# Minibinder swaps against a Loktanella peptidase-domain protein

The target was the Peptidase S24/S26A/S26B/S26C domain-containing protein from Loktanella.

Target sequence: MYFGPPRQFAPSDASQEEADDQEFVKVRRYDVKLSAGPGLNGDNSAPLAPVAFRAAWMTSAGLIADKCCVLGVQGDSMLPTLSDGDLVLVDERQTTLRDRGVYAFVDVTGDARIKRLERLDDQLLIRSDNPDHAIEIRKPAEANLIRLIGKVVWSGHSWR

Starting binder sequence: SKVMRFRMTREQFRALLAQNDLDYDEVMDAIDDAMADFGDPGDNGPGPVLEAGGWSLIVEEKGDEFTLLLESPDDEPIKLEDVANFFRAWMAQ

Folding the sequences together gives this model.
């Protein structure tokens, strides 16, 4: 029978203090593949562990954590703007197309997608930033079936 | 819920884990894997929230110092042993 040397860690060896919630805020994260059913705002969404953002940064960017979500980018259609595996922060308050911004939305198929959206002559243009991907054009009736999640306001690139 | 901040050196963190029969290298590898989704963390970049048993933990490493923000699911006092209990549960899932 082997007895290793006793190991001790005195409480005074580490500092501890009660923290408020001012340093970090949690933002919901969803798996877009599992959210392809009834949509991200439906009961079928599979939440992932949330993402921590510094509260000071969120405030300086004018963002409200409870009004944002984090999604993952899949595929190469938004190259070079977004790469496969990138994370995006989506501001759910921005659901009106005011520019040629990048938006997350649920398509008529139930799929969650991230694309550059533009309104032109009452049509909705769904653009991939990758020129190898064709533009998609939706007539007003078809455009009304798309559910905007919000505008992409930040992205993070992983080296993995 | 309550949040407690713990600050310790890498040596103190290693000792805490060892005292609780947790393998430091395995725990650090798991932390590094969780961080890998976030690229270069930078001062203002996002990071993972580790979760186990209704508890959540945010790890910040700066040089030889760790800052651990542990949040309980209730209003019970948070103690240093709860950090080790968290990692035990987190590593088991």
């Amino acid at each position: 029978m082997y007895f290793g040397p006793p190991r001790q860690f005195a409480p005074s060896d580490a500092s501890q203090e009660e923290a408020d919630d001012q340093e970090f805020v949690k933002v919901r994260r969803y798996d877009v593949k599992l959210s392809a059913g009834p949509g991200l705002n439906g009961d079928n969404s599979a939440p992932l562990a949330p993402v921590a953002f510094r509260a000071a940064w969120m405030t300086s960017a004018g963002l409200i954590a409870d009004k944002c979500c984090v999604l993952g980018v899949q595929g190469d259609s938004m190259l070079p703007t977004l790469s496969d595996g990138d994370l995006v922060l989506v501001d759910e308050r921005q659901t009106t197309l005011r520019d040629r911004g990048v938006y997350a939305f649920v398509d008529v198929t139930g799929d969650a997608r991230i694309k550059r959206l533009e309104r032109l002559d009452d049509q909705l243009l769904i653009r991939s930033d990758n020129p190898d991907h064709a533009i998609e054009i939706r007539k007003p009736a078809e455009a009304n079936l798309i559910r905007l999640i919000g505008k992409v306001v930040w992205s993070g690139h992983s080296w993995r | 819920s309550k949040v407690m901040r713990f600050r310790m050196t890498r040596e103190q963190f290693r000792a805490l884990l060892a005292q609780n029969d947790l393998d430091y290298d395995e725990v650090m590898d798991a932390i590094d894997d969780a961080m890998a989704d976030f690229g270069d963390p930078g001062d203002n970049g996002p990071g993972p929230v580790l979760e186990a048993g209704g508890w959540s933990l945010i790890v910040e490493e700066k040089g030889d110092e760790f800052t651990l923000l542990l949040e309980s699911p209730d209003d019970e006092p948070i103690k240093l042993e709860d950090v080790a209990n968290f990692f035990r549960a987190w590593m088991a899932q």

All structures and changes in binding described here were computed, not measured.

## The binder loop after helix 2

The first design made two swaps in the starting binder, A18V in helix 1 and G39P in the loop after helix 2. The backbone of A18 had hydrogen-bonded to target R7, while G39 had only grazed target H157, S158 and W159. Introduced together, the swaps were a large improvement for predicted binding, and the design became the baseline, the best so far on which further swaps were made.

V18 had no lasting contact, but P39 settled against target W154 and G156. Binder Q12 left target D13, and binder A36 and D37 left target R160, the latter giving up a salt bridge. Proline may have stiffened the loop while offering its ring to the tryptophan, although neither swap was tested alone.

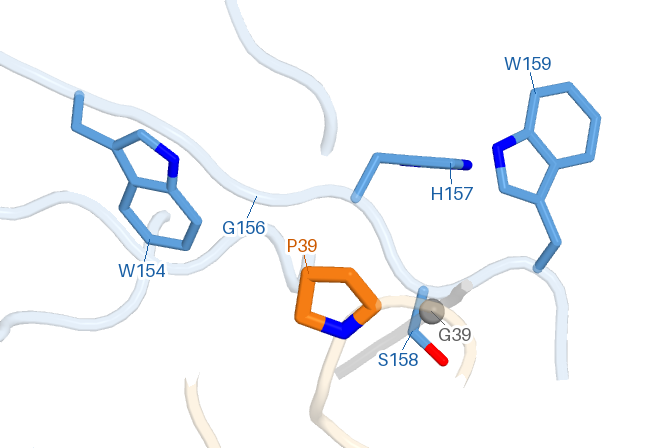
G39P near target W154, G156, H157, S158 and W159, with the old residue in gray, the new one in orange and the target in blue. Throughout, dashed lines are the polar contacts of just the one model drawn; the text follows the consensus of the predictions, so the two can differ.

P48V replaced a proline in the same loop that had only brushed target P50. The change seemed to hurt predicted binding badly and was dropped. V48 found no stable partner, binder V49 lost a backbone hydrogen bond to target P50, and binder L69 came off target F24, though binder P46 gained target V51. The proline probably mattered by shaping the loop for its neighbours.

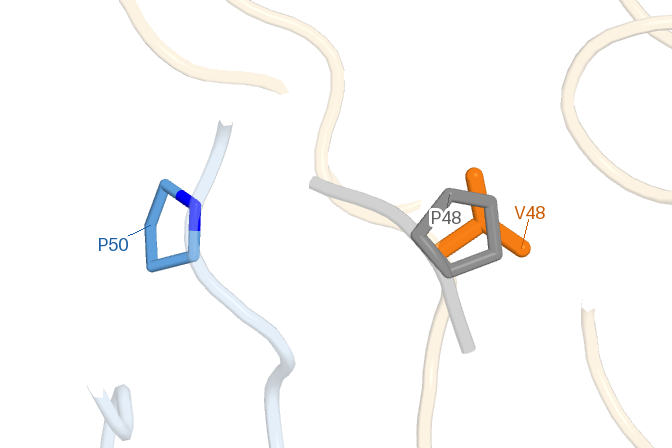
P48V beside target P50.

The next design paired P41E with V49I. Binder P41 had rested on target R160, and V49 had lain against target K26, P50, V51 and A52. Applied to the baseline, the pair was predicted to be detrimental to binding and was not kept.

E41 skimmed target W154, S155 and G156. I49 kept the same neighbours but lost the backbone bond to target P50, and binder S56 lost its hydrogen bond to target K26. The bulkier isoleucine may have nudged the chains apart, though the new charge at 41 could also have contributed.

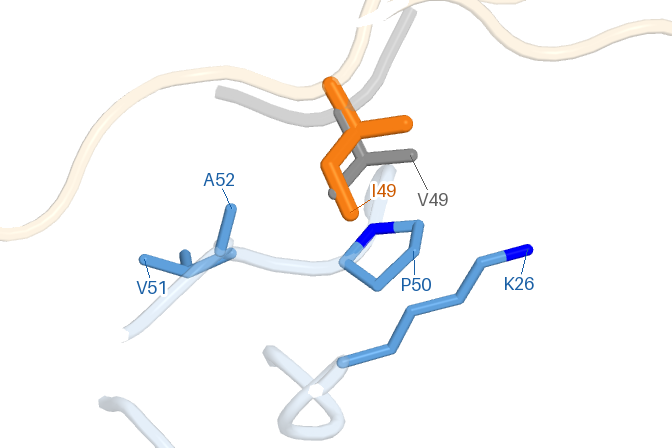
V49I among target K26, P50, V51 and A52.

## Strand 1 and its partner strand

R5K and F6H changed the binder's first strand. R5 had formed backbone hydrogen bonding with target E17 and salt bridges with target E17 and E23, and F6 had leaned on target Q16. Against the baseline, predicted binding was equivalent, and the swaps were not carried forward.

K5 and H6 reproduced those contacts, while binder N44 picked up target W57 and binder L80 picked up target A14. Lysine preserved the positive charge and histidine a flat ring, which was apparently enough.

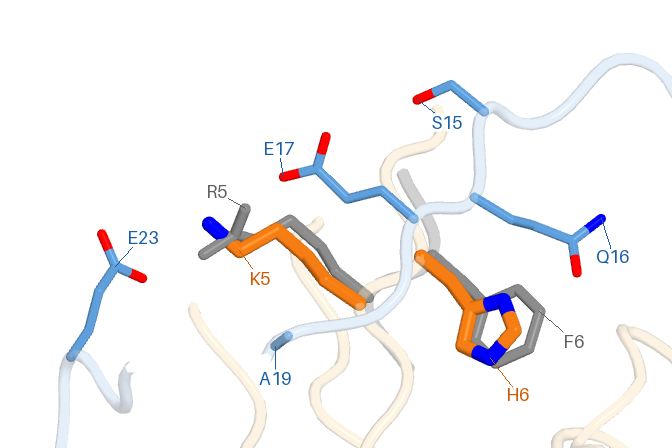
R5K and F6H alongside target S15, Q16, E17, A19 and E23.

V3I, on the same strand, came with P41A in the loop. V3 had sat against target A19 and bonded to its backbone, and P41 had touched target R160. This variant was predicted to bind about as tightly as the baseline, which stayed in place. I3 kept both interactions, and A41 made no persistent contact. This suggested that P41 was dispensable, and that its removal alone did not explain the P41E and V49I result.

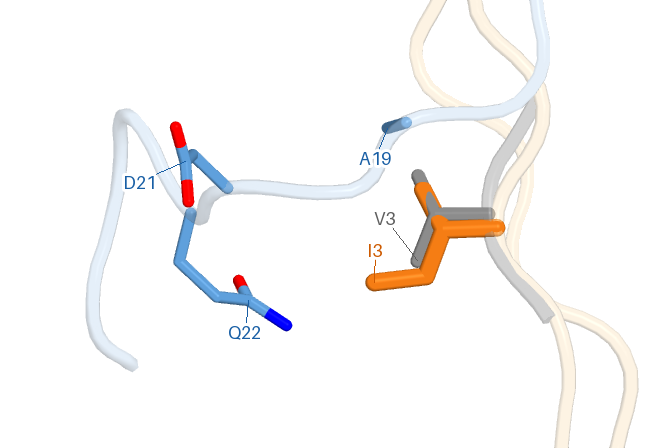
V3I near target A19, D21 and Q22.

## Strand 3 and helix 2

I58L altered a strand 3 residue that had been packed against target F24 and A52. With this swap, the binder's modelled hold on the target loosened, so isoleucine stayed. L58 touched the same residues, and binder V3 gained target D21, so the contacts did not explain the decline. The β-branched isoleucine may simply have suited the strand better.

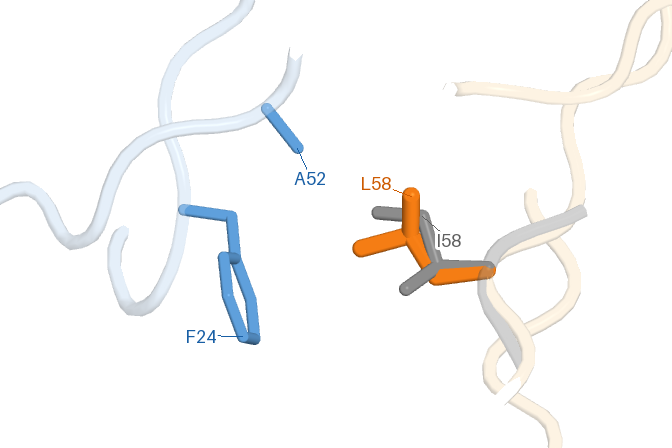
I58L facing target F24 and A52.

M28L and M35N both lay in helix 2. M28 had made no regular contact with the target, and M35 had a backbone hydrogen bond to target R160. Introduced into the baseline, they were a neutral change for predicted binding and were left out. L28 remained unengaged and N35 kept the bond, as expected of an interaction that needed no particular side chain.

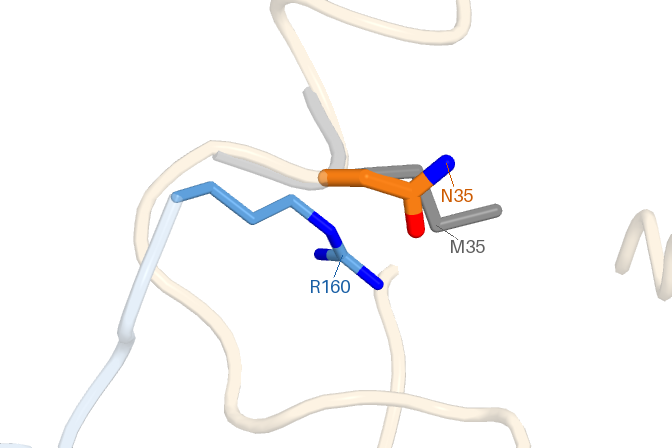
M35N next to target R160.

## The loop over the target's sheet, and helix 1

N44G and G47K returned to the binder's loop. N44 had lightly touched target R54, and G47 had paired its backbone with that of target A52. The double change seemed to help predicted binding, and it joined A18V and G39P in the baseline.

G44 still only grazed target R54, while K47 kept the backbone pairing and added packing against target F24. Lysine's long hydrocarbon stem plausibly covered an aromatic surface that glycine could not reach, but extra flexibility at 44 may have shared in the gain.

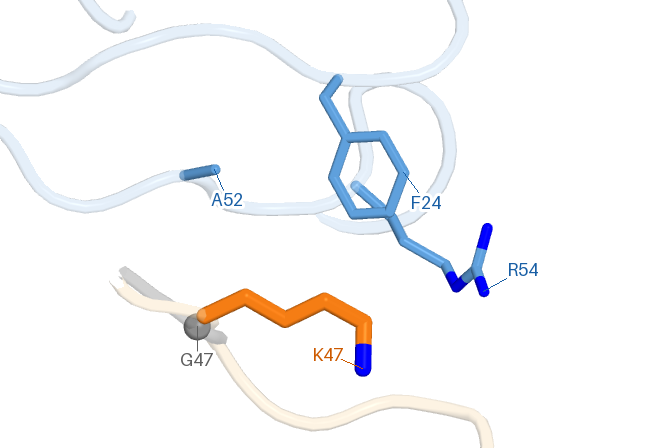
G47K with target F24, A52 and R54.

F38T and P39N replaced adjacent loop residues. F38 had nestled against target V51 and L87, and P39 against target W154 and G156. Applied together, they were predicted to be highly detrimental and were discarded.

T38 still reached its partners, but N39 lost the tryptophan and only skirted target G156, H157 and S158. The backbone bonds from binder A36 to target S158 and from binder V49 to target P50 also disappeared. Small polar side chains probably made poor substitutes for nonpolar rings here, although the two effects could not be separated.

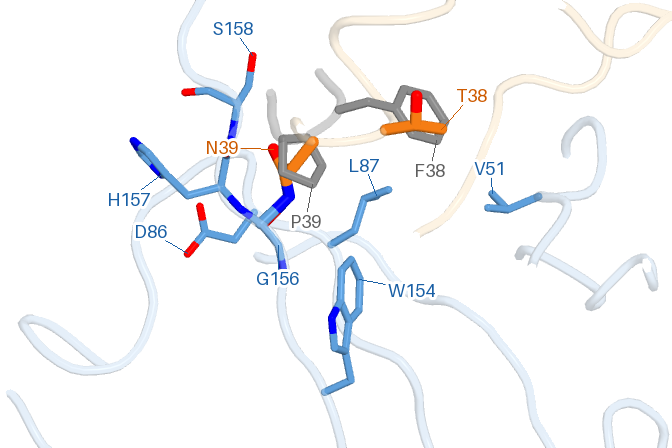
F38T and P39N with target residues including V51, L87, W154 and G156.

Q19E put a negative charge in helix 1, where the baseline's Q19 had no consistent target contact. Compared with the baseline, computed binding was equivalent, and glutamine was retained. E19 came just within reach of target P11 and formed no salt bridge, so the charge apparently had little to act on.

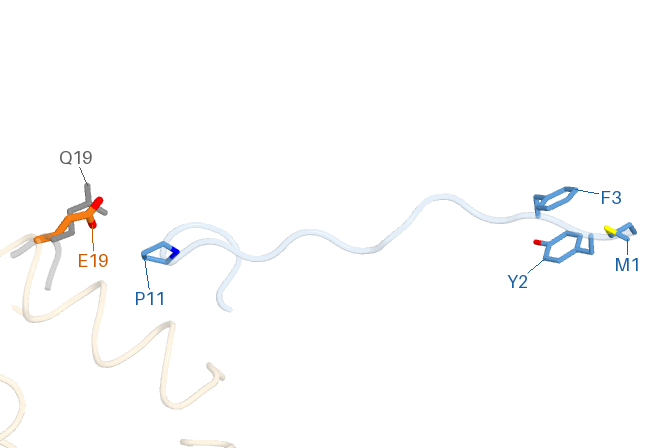
Q19E with target M1, Y2, F3 and P11.

F38D changed only the binder phenylalanine that had covered target V51 and L87. The variant was predicted to bind far less tightly than the baseline and was rejected.

D38 held no steady contact, binder P39 came away from target W154 and G156, and binder V49 lost its backbone bond to target P50. New contacts from binder P46 to target V51 and binder E60 to target F24 did not compensate. Burying a carboxylate against nonpolar side chains is costly, which likely unseated this part of the loop. Both designs that replaced F38 were consistent with a need for a large hydrophobic residue.

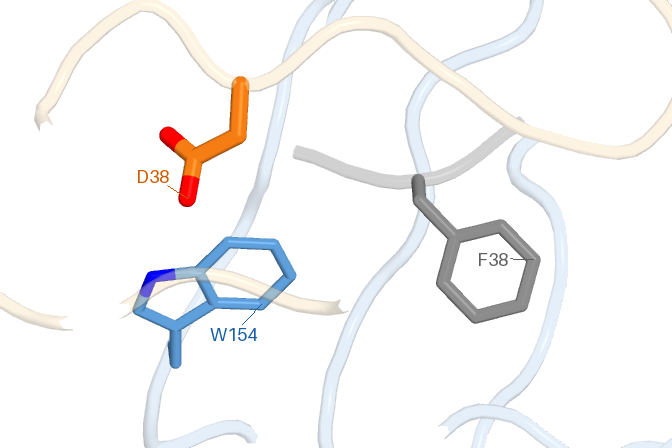
F38D near target W154, with the old binder laid onto the new pose.

L16V shortened a helix 1 side chain that had lacked any stable target contact. With it, the binder's predicted hold was essentially unchanged, and the baseline stood. V16 also had no regular partner. Binder Q19 gained target P11, binder K2 lost a salt bridge to target E18, and binder L80 left target F9, shifts that seemed to have little net effect.

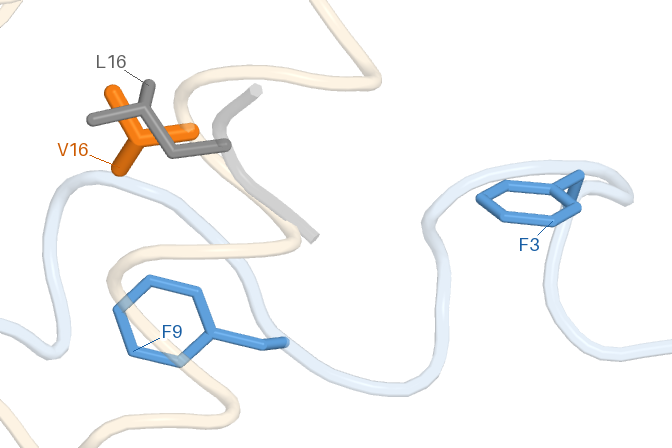
L16V with target F3 and F9.

## Strand 1 and other contact sites

R7Y in strand 1 was combined with P46V in the loop. Binder R7 had bonded backbone to backbone with target S15, and P46 had rested against target F53 and W154. Introduced into the baseline, the pair was a large setback for predicted binding and was dropped.

Y7 kept the backbone bond and added packing and a hydrogen bond with target E17, and V46 kept both aromatic neighbours. Binder K2 and L80 lost the same contacts as in the neutral L16V design, so contacts gave no clear explanation. Losing proline's restraint on the loop was one possibility, but the tyrosine could not be ruled out.

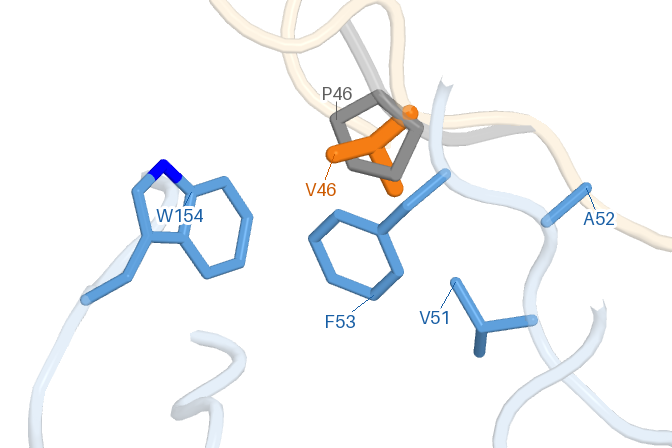
P46V beside target V51, A52, F53 and W154.

The next design carried M4K and Q12A. Binder M4 had stretched along target Q16, E17 and E18, and Q12 in helix 1 had touched target F9. The change seemed to do almost nothing to predicted binding and was not adopted. K4 made only glancing contact and no salt bridge, A12 still met target F9, and binder K2 lost its bridge to target E18. Methionine's packing on this polar stretch was probably worth little.

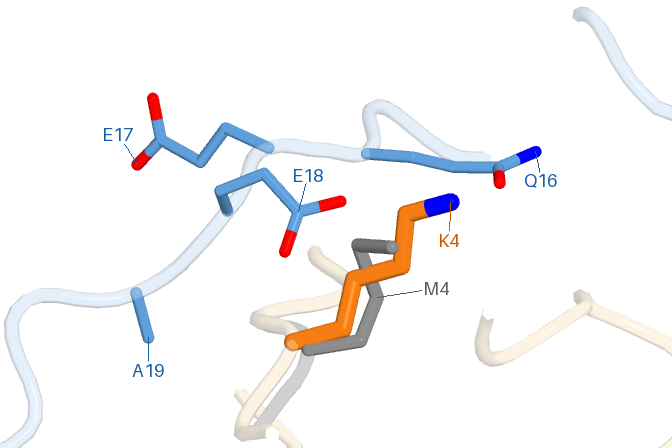
M4K along target Q16, E17, E18 and A19.

F6N was tried with E71L in strand 4. F6 had lain on target Q16, and E71 had formed a salt bridge with target K26. Applied to the baseline, the swaps were predicted to be detrimental, and neither was kept.

N6 stayed on target Q16 and added a hydrogen bond, whereas L71 had no lasting partner. Binder R7 gained a salt bridge to target E17 and binder L16 reached target P11, while binder Q12 and L80 left target F9. The missing charge pair with target K26 was a plausible cause. So was the loss of the ring at 6, which histidine had preserved.

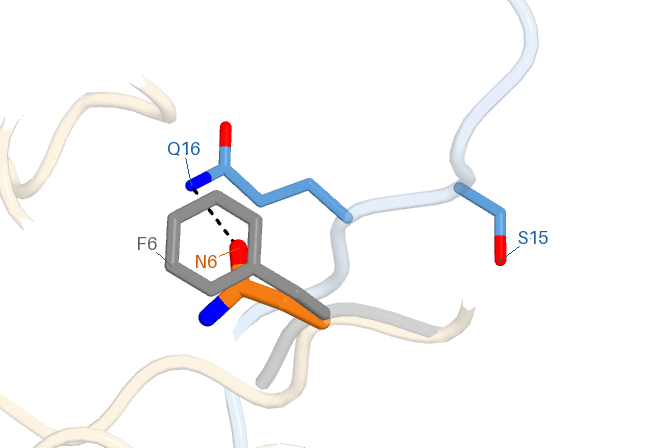
F6N next to target S15 and Q16.

## Loop positions at and away from the interface

K47W replaced the lysine that had packed against target F24 and paired with the backbone of target A52. Against the baseline, predicted binding was stronger, and this design became the new baseline.

W47 kept the backbone pairing and spread across target F24, A52 and R54. Binder G44 gained a backbone bond with target R54, binder P39 reached target H157, and binder L16 met target P11, while binder L80 left target F9. The broad indole ring probably filled this patch more completely and helped seat the loop, in keeping with the growing coverage from glycine to lysine to tryptophan.

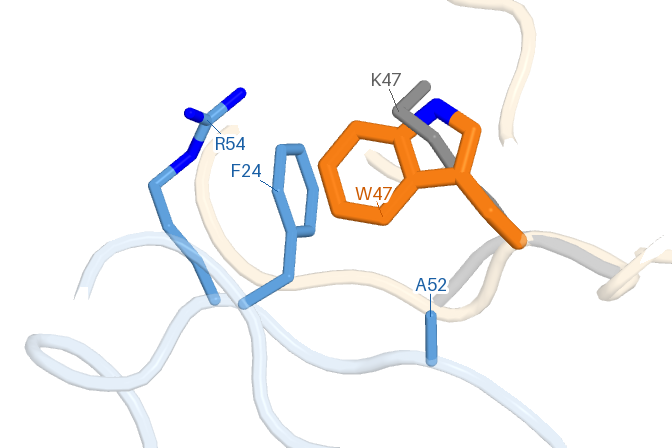
K47W with target F24, A52 and R54.

P77D changed a proline in the loop before helix 3 that had no sustained contact with the target. The variant was predicted to bind about as tightly as the baseline and was not carried forward. D77 was equally uninvolved, presumably lying too far away to matter.

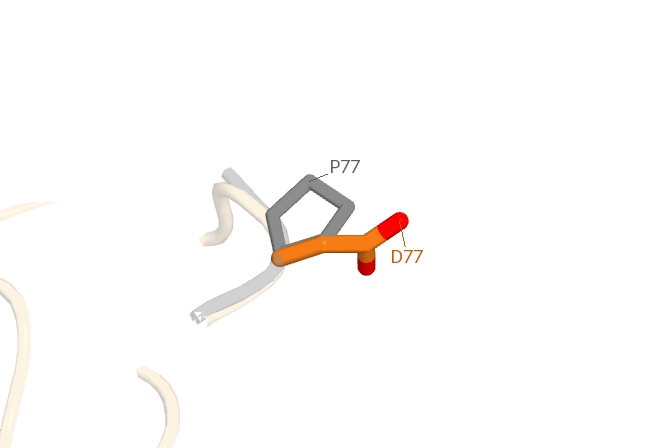
P77D, with no target residue close enough to be drawn.

## The interface as a whole

The best design overall was the one produced by K47W. Relative to the starting binder it carried A18V, G39P, N44G and G47W. It was predicted to bind far better than the start, and its interface was modelled with confidence.

Final binder sequence: SKVMRFRMTREQFRALLVQNDLDYDEVMDAIDDAMADFPDPGDGGPWPVLEAGGWSLIVEEKGDEFTLLLESPDDEPIKLEDVANFFRAWMAQ

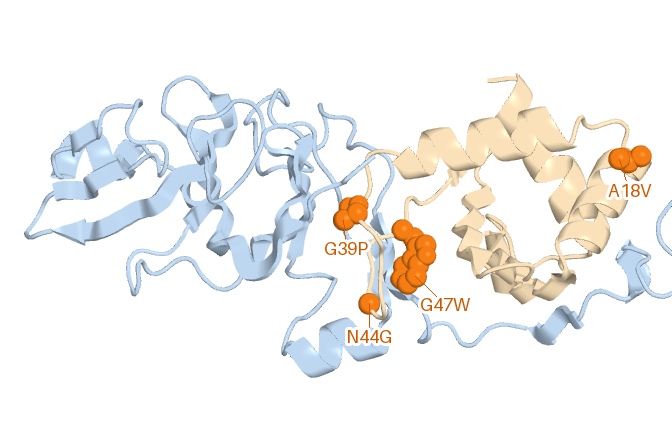
The final complex, with the target in pale blue, the binder in pale orange and the side chains that differ from the start as orange spheres.

The predictions favored a well-shaped binder loop that laid nonpolar side chains over the target's strands. That meant a large hydrophobic residue at 38 for target V51 and L87, and a broad aromatic at 47 for target F24, A52 and R54, supported by backbone bonds from binder 44 and 47. Proline was preferred to valine at 48. Prolines at 39 and 46, both against target W154, and valine at 49 also appeared favorable, though that evidence came from paired swaps.

Outside the loop, the predictions favored isoleucine over leucine at binder 58 and, less certainly, an acidic residue at 71 opposite target K26. Binder strand 1 paired with target S15, E17 and A19 through its backbone and tolerated several side-chain changes, with position 5 tested only as a positive residue facing target E17 and E23. Swaps at binder 16, 19, 28 and 77 offered no predicted gain. The changes to avoid, on these predictions, were a negative charge at 38, small polar residues across 38 and 39, and replacement of the prolines flanking 47, even where a proline hardly touched the target.